# Side-chain swaps in a minibinder against a PadR-like regulator

The target is a transcriptional regulator of the PadR-like family, from Bacillota.

Target sequence: MDAQIKKGVIDMCILHIISKQDMYGYDVMKQMGALFPEVNDSTFYVILRRLNKEKLTEVYWGKDSNGPPRKYYHITEAGKNALVEDIDNWRKLIDIVSSIGI

Starting minibinder, 79 residues: SEEDEEIERVLKNENPDSVDDMLDRIGGESDDKQAVAMYALELKYLQKKRKKGIKASPEERRILRLLIKFYKKVLAARQ

Folding the sequences together gives this model.
């Protein structure tokens, strides 16, 4: 139960932080790890790769080529649409639970 | 190609624990530490796919190639 709720929320959180600006994968792991310290970095990485496979994000090489290689994630239009839908569904869930006093 | 052969050798033989050990030896927050951390995650992910019989995509291979190249620079710098 708790793991499945976190899984859907984690997807939404990752898409949300990427939607604000393109992000280096390490920074996504770091921000998500701060929010969910009990969740392993490999779990975030698997989710991040799945979102890219689903075309909700695009990846590109960092522009600072003299430093280490950096893979950046950019939210796609499909990703923005999925995020809006996820937020709407999440808020409907909150409303339902609140309607019975939780 | 030589790069493709190196990728196959790394996927078959590289021990992620060795990369994690190097990561632990890198002090502070640095570009090197961040890149080695991402290499460890990428390596584990692609090795798991390989065990399931799923080939790394051309894009995955390209990124792994760049991470391997940088990791070698990190190793050489710490001789």
């Amino acid at each position: 139960m708790d793991a499945q709720i976190k899984k859907g929320v984690i997807d939404m959180c990752i898409l949300h932080i990427i939607s604000k600006q393109d992000m280096y994968g390490y920074d996504v792991m770091k921000q998500m790890g701060a929010l969910f310290p009990e969740v392993n970095d490999s779990t975030f990485y698997v989710i991040l790769r799945r979102l890219n496979k689903e075309k909700l994000t695009e990846v590109y090489w960092g522009k600072d080529s003299n430093g280490p290689p950096r893979k950046y994630y950019h939210i796609t239009e499909a990703g923005k649409n999925a995020l809006v839908e996820d937020i709407d569904n999440w808020r409907k869930l909150i409303d339902i639970v609140s309607s019975i006093g939780i | 190609s030589e790069e493709d052969e190196e990728i196959e050798r790394v996927l078959k033989n590289e021990n992620p624990d060795s990369v994690d050990d190097m990561l632990d030896r890198i002090g502070g927050e640095s570009d090197d530490k961040q890149a080695v951390a991402m290499y460890a995650l990428e390596l584990k992910y692609l090795q798991k796919k390989r065990k399931k019989g799923i080939k790394a995509s051309p894009e995955e291979r390209r990124i792994l190639r760049l991470l391997i190249k940088f990791y070698k620079k990190v190793l050489a710098a710490r001789q």

The site on the target has a helical part, which includes Y26, M29, Y45 and the positively charged R49. Its strands contribute W61 and K71, and its loops contribute Y24 and the stretch from N66 to R70, which holds the prolines P68 and P69. The binder meets this surface mainly with helices 3 and 4. Each chain has its own Y45.

Every structure and binding verdict here comes from computation, and none from experiment.

## Candidate 1: E59Y

E59Y is predicted to render the binder less potent than the starting design. Binder E59, on helix 4, has no lasting contact with the target, yet with tyrosine there the complex cannot be modelled reliably. The swap trades a negative charge for a bulky ring, but the contacts do not explain the loss. E59 stays.

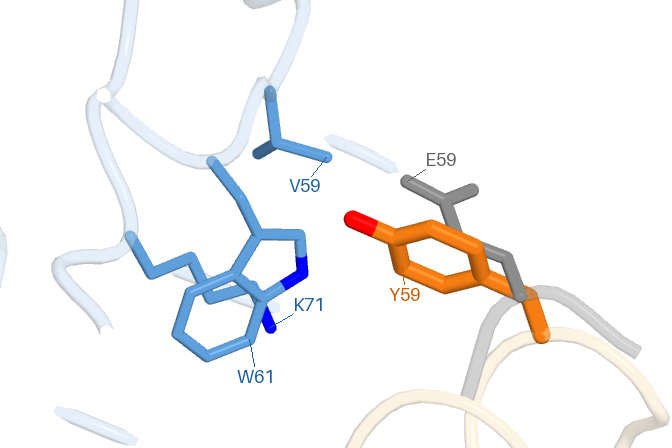
E59Y near target V59, W61 and K71, with the old side chain in gray, the new one in orange and target residues in blue. In every panel, a dashed line is a polar contact in that particular model; the description keeps to bonds found in a majority of the models.

## Candidate 2: F70Y

Set against the starting design, the F70Y variant is judged better in predicted binding. On binder helix 4, F70 rests against target P68 and P69, and tyrosine does the same. Aromatic faces generally pair well with proline rings. The added hydroxyl may suit a partly exposed position, although no new contact accounts for the gain. F70Y is carried forward.

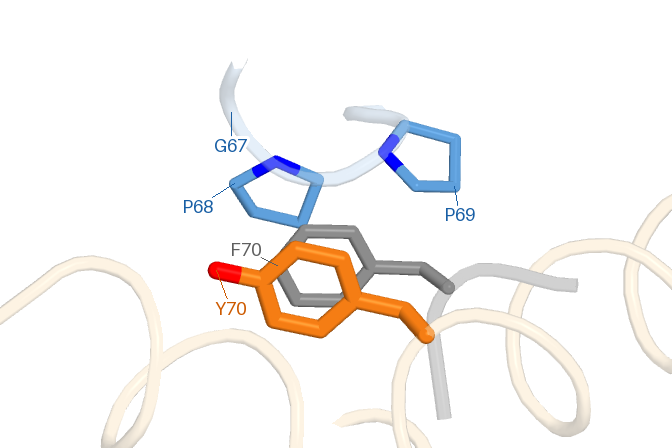
F70Y beside target G67, P68 and P69.

## Candidate 3: E60Q

In silico, the E60Q variant's affinity declines steeply relative to the best design so far. Binder E60, on helix 4, lies against target R49 and forms a salt bridge with it. With glutamine, the binder has no dependable placement on the target. Glutamine keeps nearly the same size and shape while giving up the charge, so the charge is probably what matters here. E60 is retained.

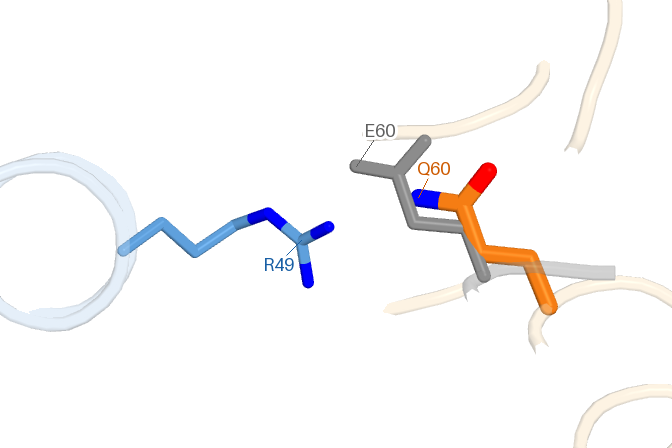
E60Q with target R49.

## Candidate 4: Y45I

Think of Y45I as a large downgrade to predicted binding. The binder's Y45, on helix 3, spreads across target Y45, V46 and R49, whereas the isoleucine variant yields no trustworthy complex. Isoleucine is hydrophobic, but it is short and branched, and it probably cannot cover the surface that a flat ring does. The binder keeps its tyrosine.

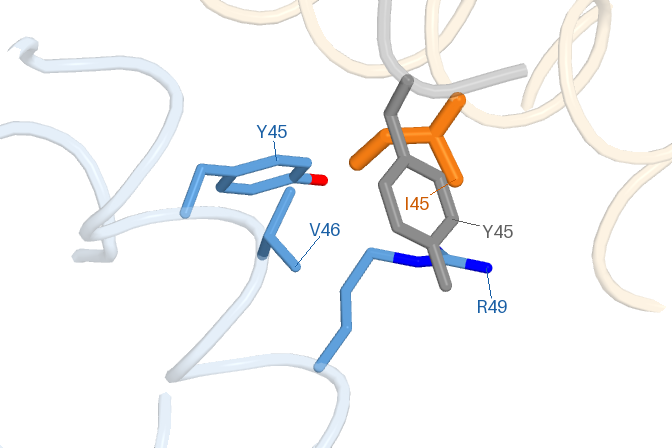
Binder swap Y45I with target Y45, V46 and R49.

## Candidate 5: Y70R

Y70R: a far worse binder, by prediction, than the best design so far. The ring of binder Y70 sits on target P68 and P69, and with arginine the binding arrangement becomes uncertain. Both phenylalanine and tyrosine make this contact, which suggests that the prolines favor an aromatic ring over a flexible, charged chain. Y70 remains.

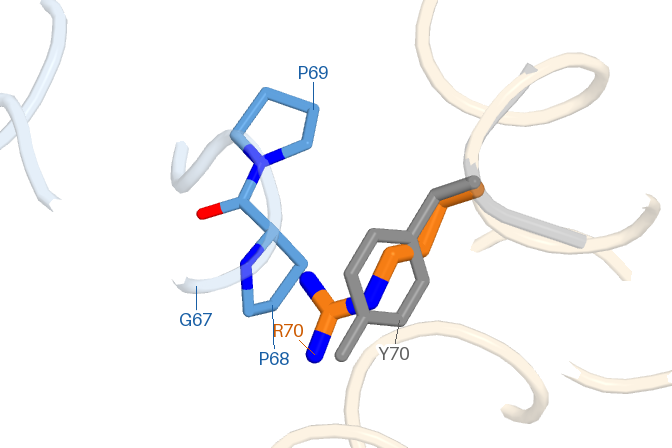
Y70R laid onto the earlier design's pose, with target G67, P68 and P69.

## Candidate 6: L66M

The computed consequence of L66M for complex formation is essentially no difference. Binder L66, on helix 4, touches target W61 and P69, while methionine keeps only P69. Elsewhere, binder Y45 gains a hydrogen bond to target R49, and binder L67 settles against target P69. These changes may offset one another, and either nonpolar chain seems acceptable here. The design continues with L66.

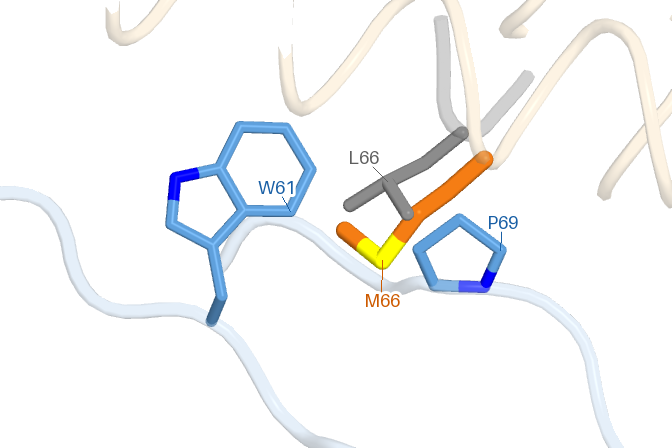
L66M alongside target W61 and P69.

## Candidate 7: M38Y

M38Y is expected to render the binder much less potent than the best design so far. Binder M38, on helix 3, nestles among target Y24, G25, Y26 and Y45. The tyrosine variant finds no convincing fit. Methionine can bend to fill the space between aromatic rings, and a wide, rigid tyrosine probably crowds it. M38 stays.

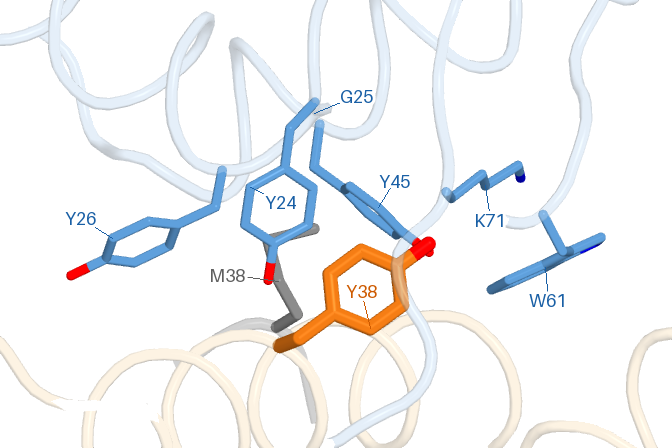
M38Y among target Y24, G25, Y26, Y45, W61 and K71.

## Candidate 8: E42F

Compared with the best design so far, the E42F variant is judged far worse in modelled binding. Binder E42, on helix 3, forms a hydrogen bond with target Y45 and a salt bridge with target R49. Phenylalanine can form neither, and the variant cannot be placed with confidence. Lost polar pairing is a likely cause, though added bulk could contribute. The swap is dropped.

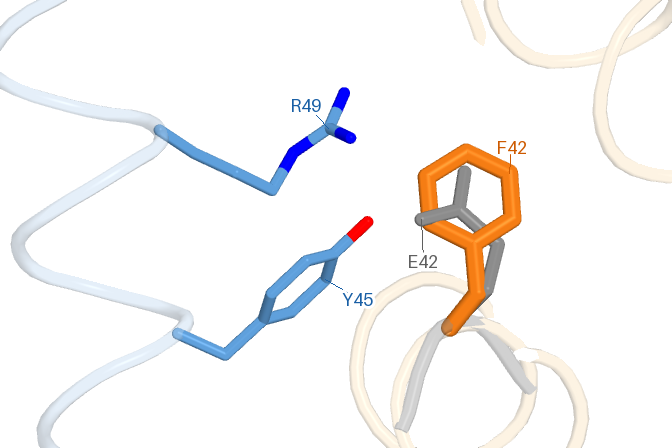
E42F laid onto the earlier design's pose, with target Y45 and R49.

## Candidate 9: E42D

In silico, affinity falls sharply with E42D. Aspartate keeps the negative charge that binder E42 offers to target Y45 and R49, yet no reliable complex emerges. Its side chain is one carbon shorter, so charge alone appears insufficient: the carboxylate probably has to reach far enough to meet its partners. E42 is kept.

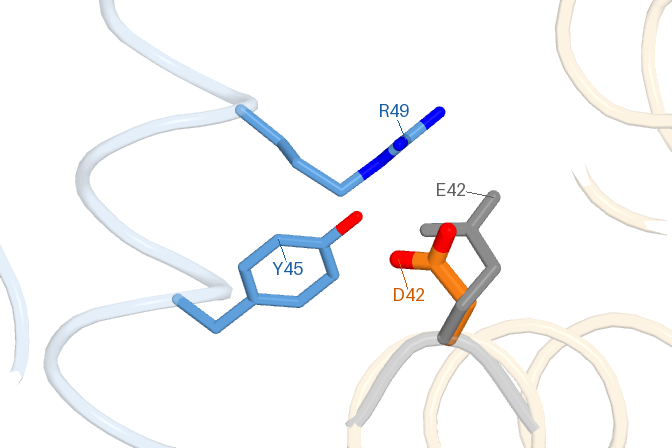
E42D superimposed on the earlier design's pose, beside target Y45 and R49.

## Candidate 10: L67Y

Think of L67Y as a predicted upgrade to binding. Binder L67, on helix 4, only grazes target P69, whereas tyrosine lies properly against it. The likely benefit is another aromatic ring on the proline loop.

Some contacts disappear along the way. Binder Q34 loses its hydrogen bond to target R70, binder I63 leaves target K71, and binder L66 leaves target W61. A design can therefore rank higher while giving up individual contacts. L67Y joins F70Y in the best design so far.

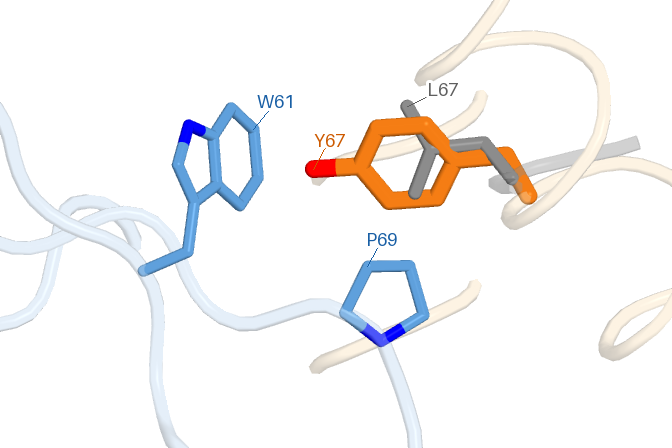
L67Y with target W61 and P69.

## Candidate 11: Q34L

Q34L: a much weaker binder in the prediction. Binder Q34, on helix 3, leans on target Y24 and Y26, and the leucine variant has no well-defined position on the target. The hydrogen bond to target R70 is already absent from the best design so far, so its loss cannot be the explanation. A slender side chain with a polar tip may simply fit here better than a branched, nonpolar one. Q34 stays.

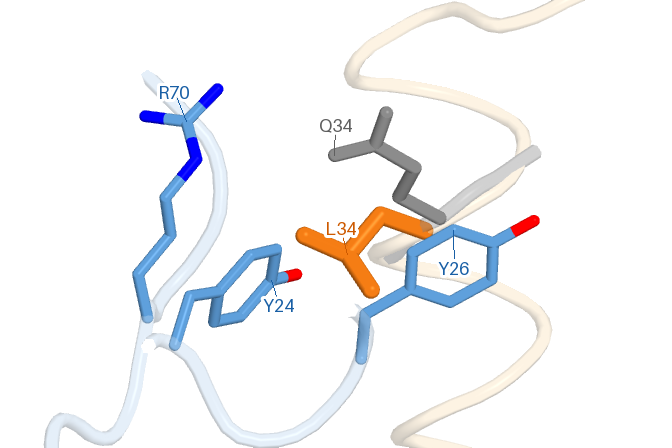
Q34L laid onto the earlier design's pose, with target Y24, Y26 and R70.

## Candidate 12: E42V

For complex formation, the computed consequence of E42V is a large loss. Valine cannot reproduce the hydrogen bond to target Y45 or the salt bridge to target R49, and the modelled complex becomes unreliable. It is also a relatively poor helix former, but the missing carboxylate is the simpler explanation. Binder E42 remains.

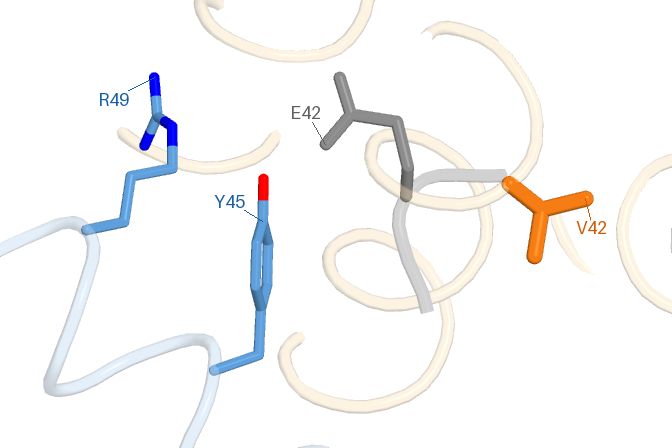
E42V next to target Y45 and R49.

## Candidate 13: E42L

E42L is predicted to leave the binder far less potent than the best design so far. Leucine suits helices and is closer to glutamate in size, but it offers no polar group to target Y45 or R49, and again no credible complex results. Taken together, the phenylalanine, aspartate, valine and leucine variants suggest that this position needs both the charge and the reach of glutamate. E42 is retained.

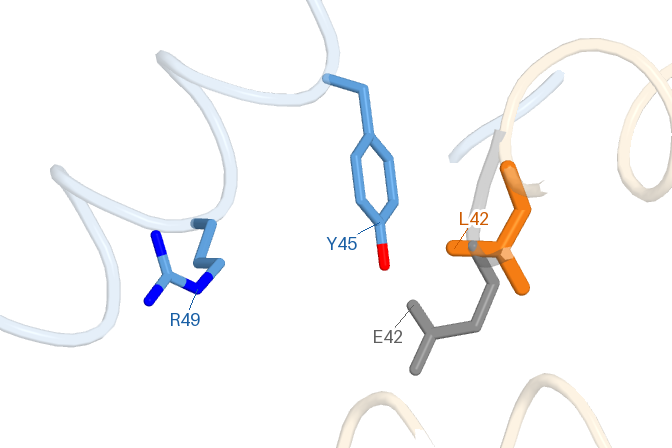
E42L with target Y45 and R49.

## Candidate 14: Y67K

Weighed against the best design so far, the Y67K variant is judged far worse in predicted binding. Binder Y67 covers target P69, while the lysine variant leaves the binder's placement in doubt. Lysine lacks the broad nonpolar surface of a ring, and its charge may be unwelcome at a site that already carries target R49, R70 and K71. Y67 stays.

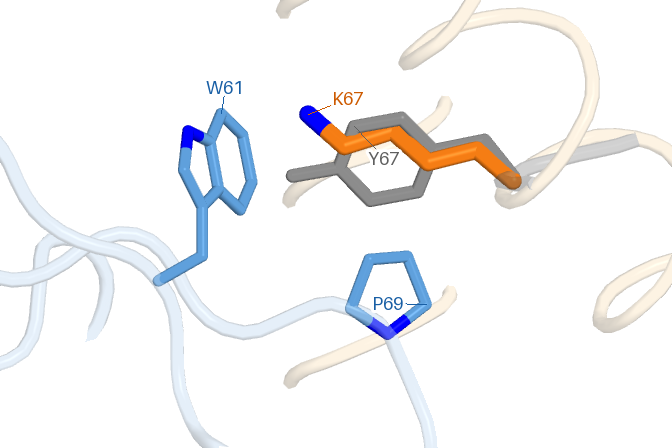
Y67K overlaid on the earlier design's pose, with target W61 and P69.

## Candidate 15: I63E

In silico, the I63E variant's affinity improves over the best design so far. At this stage binder I63, on helix 4, rests against target W61. Glutamate preserves that contact and adds salt bridges to target R49 and K71. These plausibly drive the gain, with the carbon stem serving the tryptophan and the charged tip serving the basic residues.

The neighbors adjust too. Binder M38 now touches target M29, and binder L66 and Y67 both meet target W61. Binder A35 loses contact with target P68, as does binder L66 with target P69. I63E is carried forward with L67Y and F70Y.

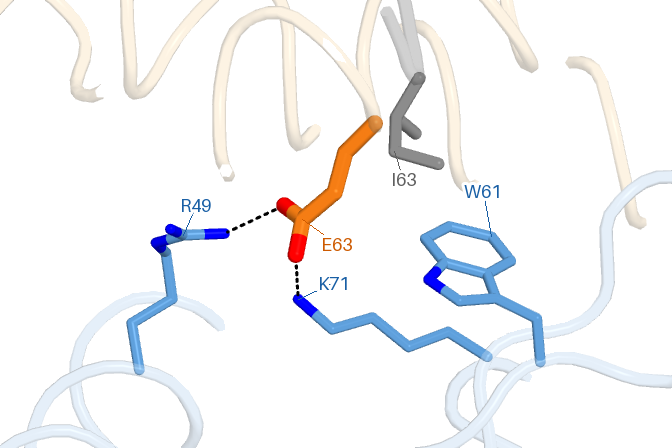
I63E among target R49, W61 and K71.

## Candidate 16: Q34Y

Think of Q34Y as a downgrade to modelled binding. Tyrosine touches target Y24 and Y26, just as binder Q34 does, so the larger ring earns no new partner. Meanwhile binder M38 loses its contact with target M29, which hints that the extra bulk shifts how helix 3 sits. Q34 is kept.

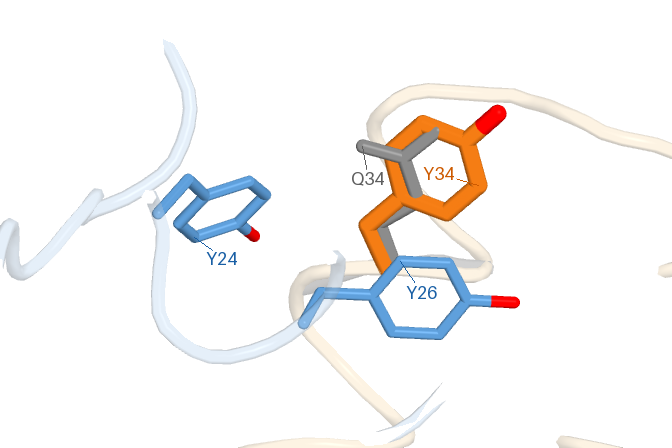
Q34Y beside target Y24 and Y26.

## Candidate 17: Q34W

Q34W: a far poorer binder, as computed. Tryptophan keeps the contacts with target Y24 and Y26 and also reaches target R70, while binder L66 regains target P69. Along helix 3, however, binder M38 parts from target M29 and binder L41 from target S42. The new contacts may come at the cost of that helix's fit. Since leucine and tyrosine also lose, glutamine's slim, polar side chain seems the better match, and it stays.

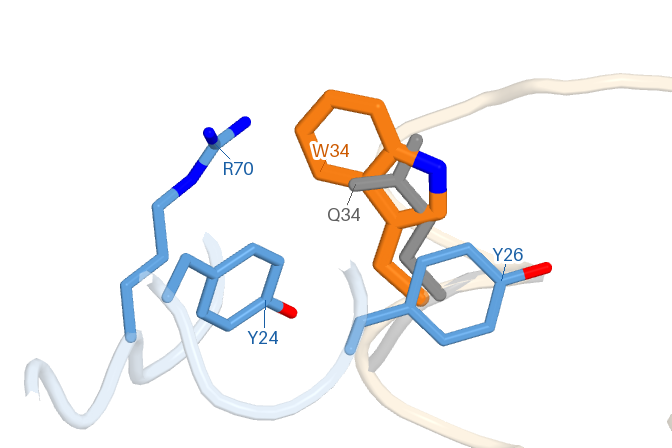
Q34W with target Y24, Y26 and R70.

## The final design: I63E, L67Y and F70Y

The best design overall is candidate 15, which carries I63E, L67Y and F70Y, all on helix 4. Its predicted binding is far better than that of the starting design, and its interface is modelled with confidence.

Final sequence: SEEDEEIERVLKNENPDSVDDMLDRIGGESDDKQAVAMYALELKYLQKKRKKGIKASPEERRELRLYIKYYKKVLAARQ

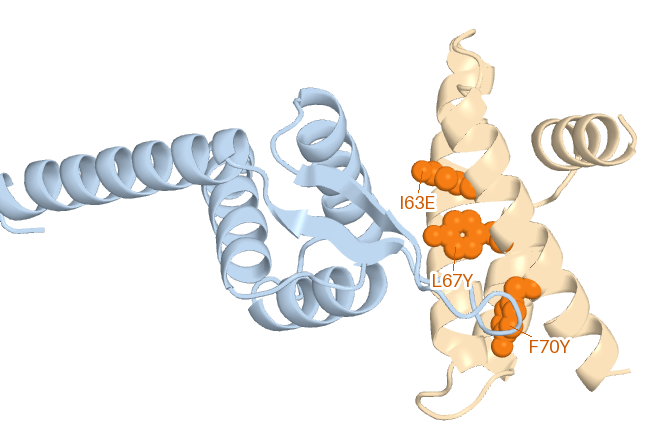
The whole final complex, with the target in pale blue, the binder in pale orange and the changed side chains E63, Y67 and Y70 as orange spheres.

## What this target wants from a binder

The predictions favor acidic side chains around target R49. Binder E42, E60 and E63 all form salt bridges with it, while E42 also hydrogen-bonds to target Y45 and E63 also pairs with target K71. Glutamate is the preferred residue among those tried at each of these positions.

They also favor aromatic rings along the target's proline loop. Binder Y70 covers target G67, P68 and P69, and binder Y67 spans target P69 and W61. Nearby, binder position 66 accepts leucine or methionine about equally in the one setting where they are compared.

On binder helix 3, the preference is for a matching shape: a slim, polar Q34 against target Y24 and Y26, a flexible M38 against target G25, Y26, M29 and Y45, and an aromatic Y45 across target Y45, V46 and R49. Binder E29, D31, A37, L41 and K73 also touch the target, but no swap tests them.

The predictions argue against neutralizing binder E42 or E60, shortening E42, placing positive charges at binder positions 67 or 70, and trading the ring at 45 for isoleucine. They likewise disfavor leucine or large rings at 34, and tyrosine at 38 or 59. Added bulk appears to help only where the target offers a surface that suits it.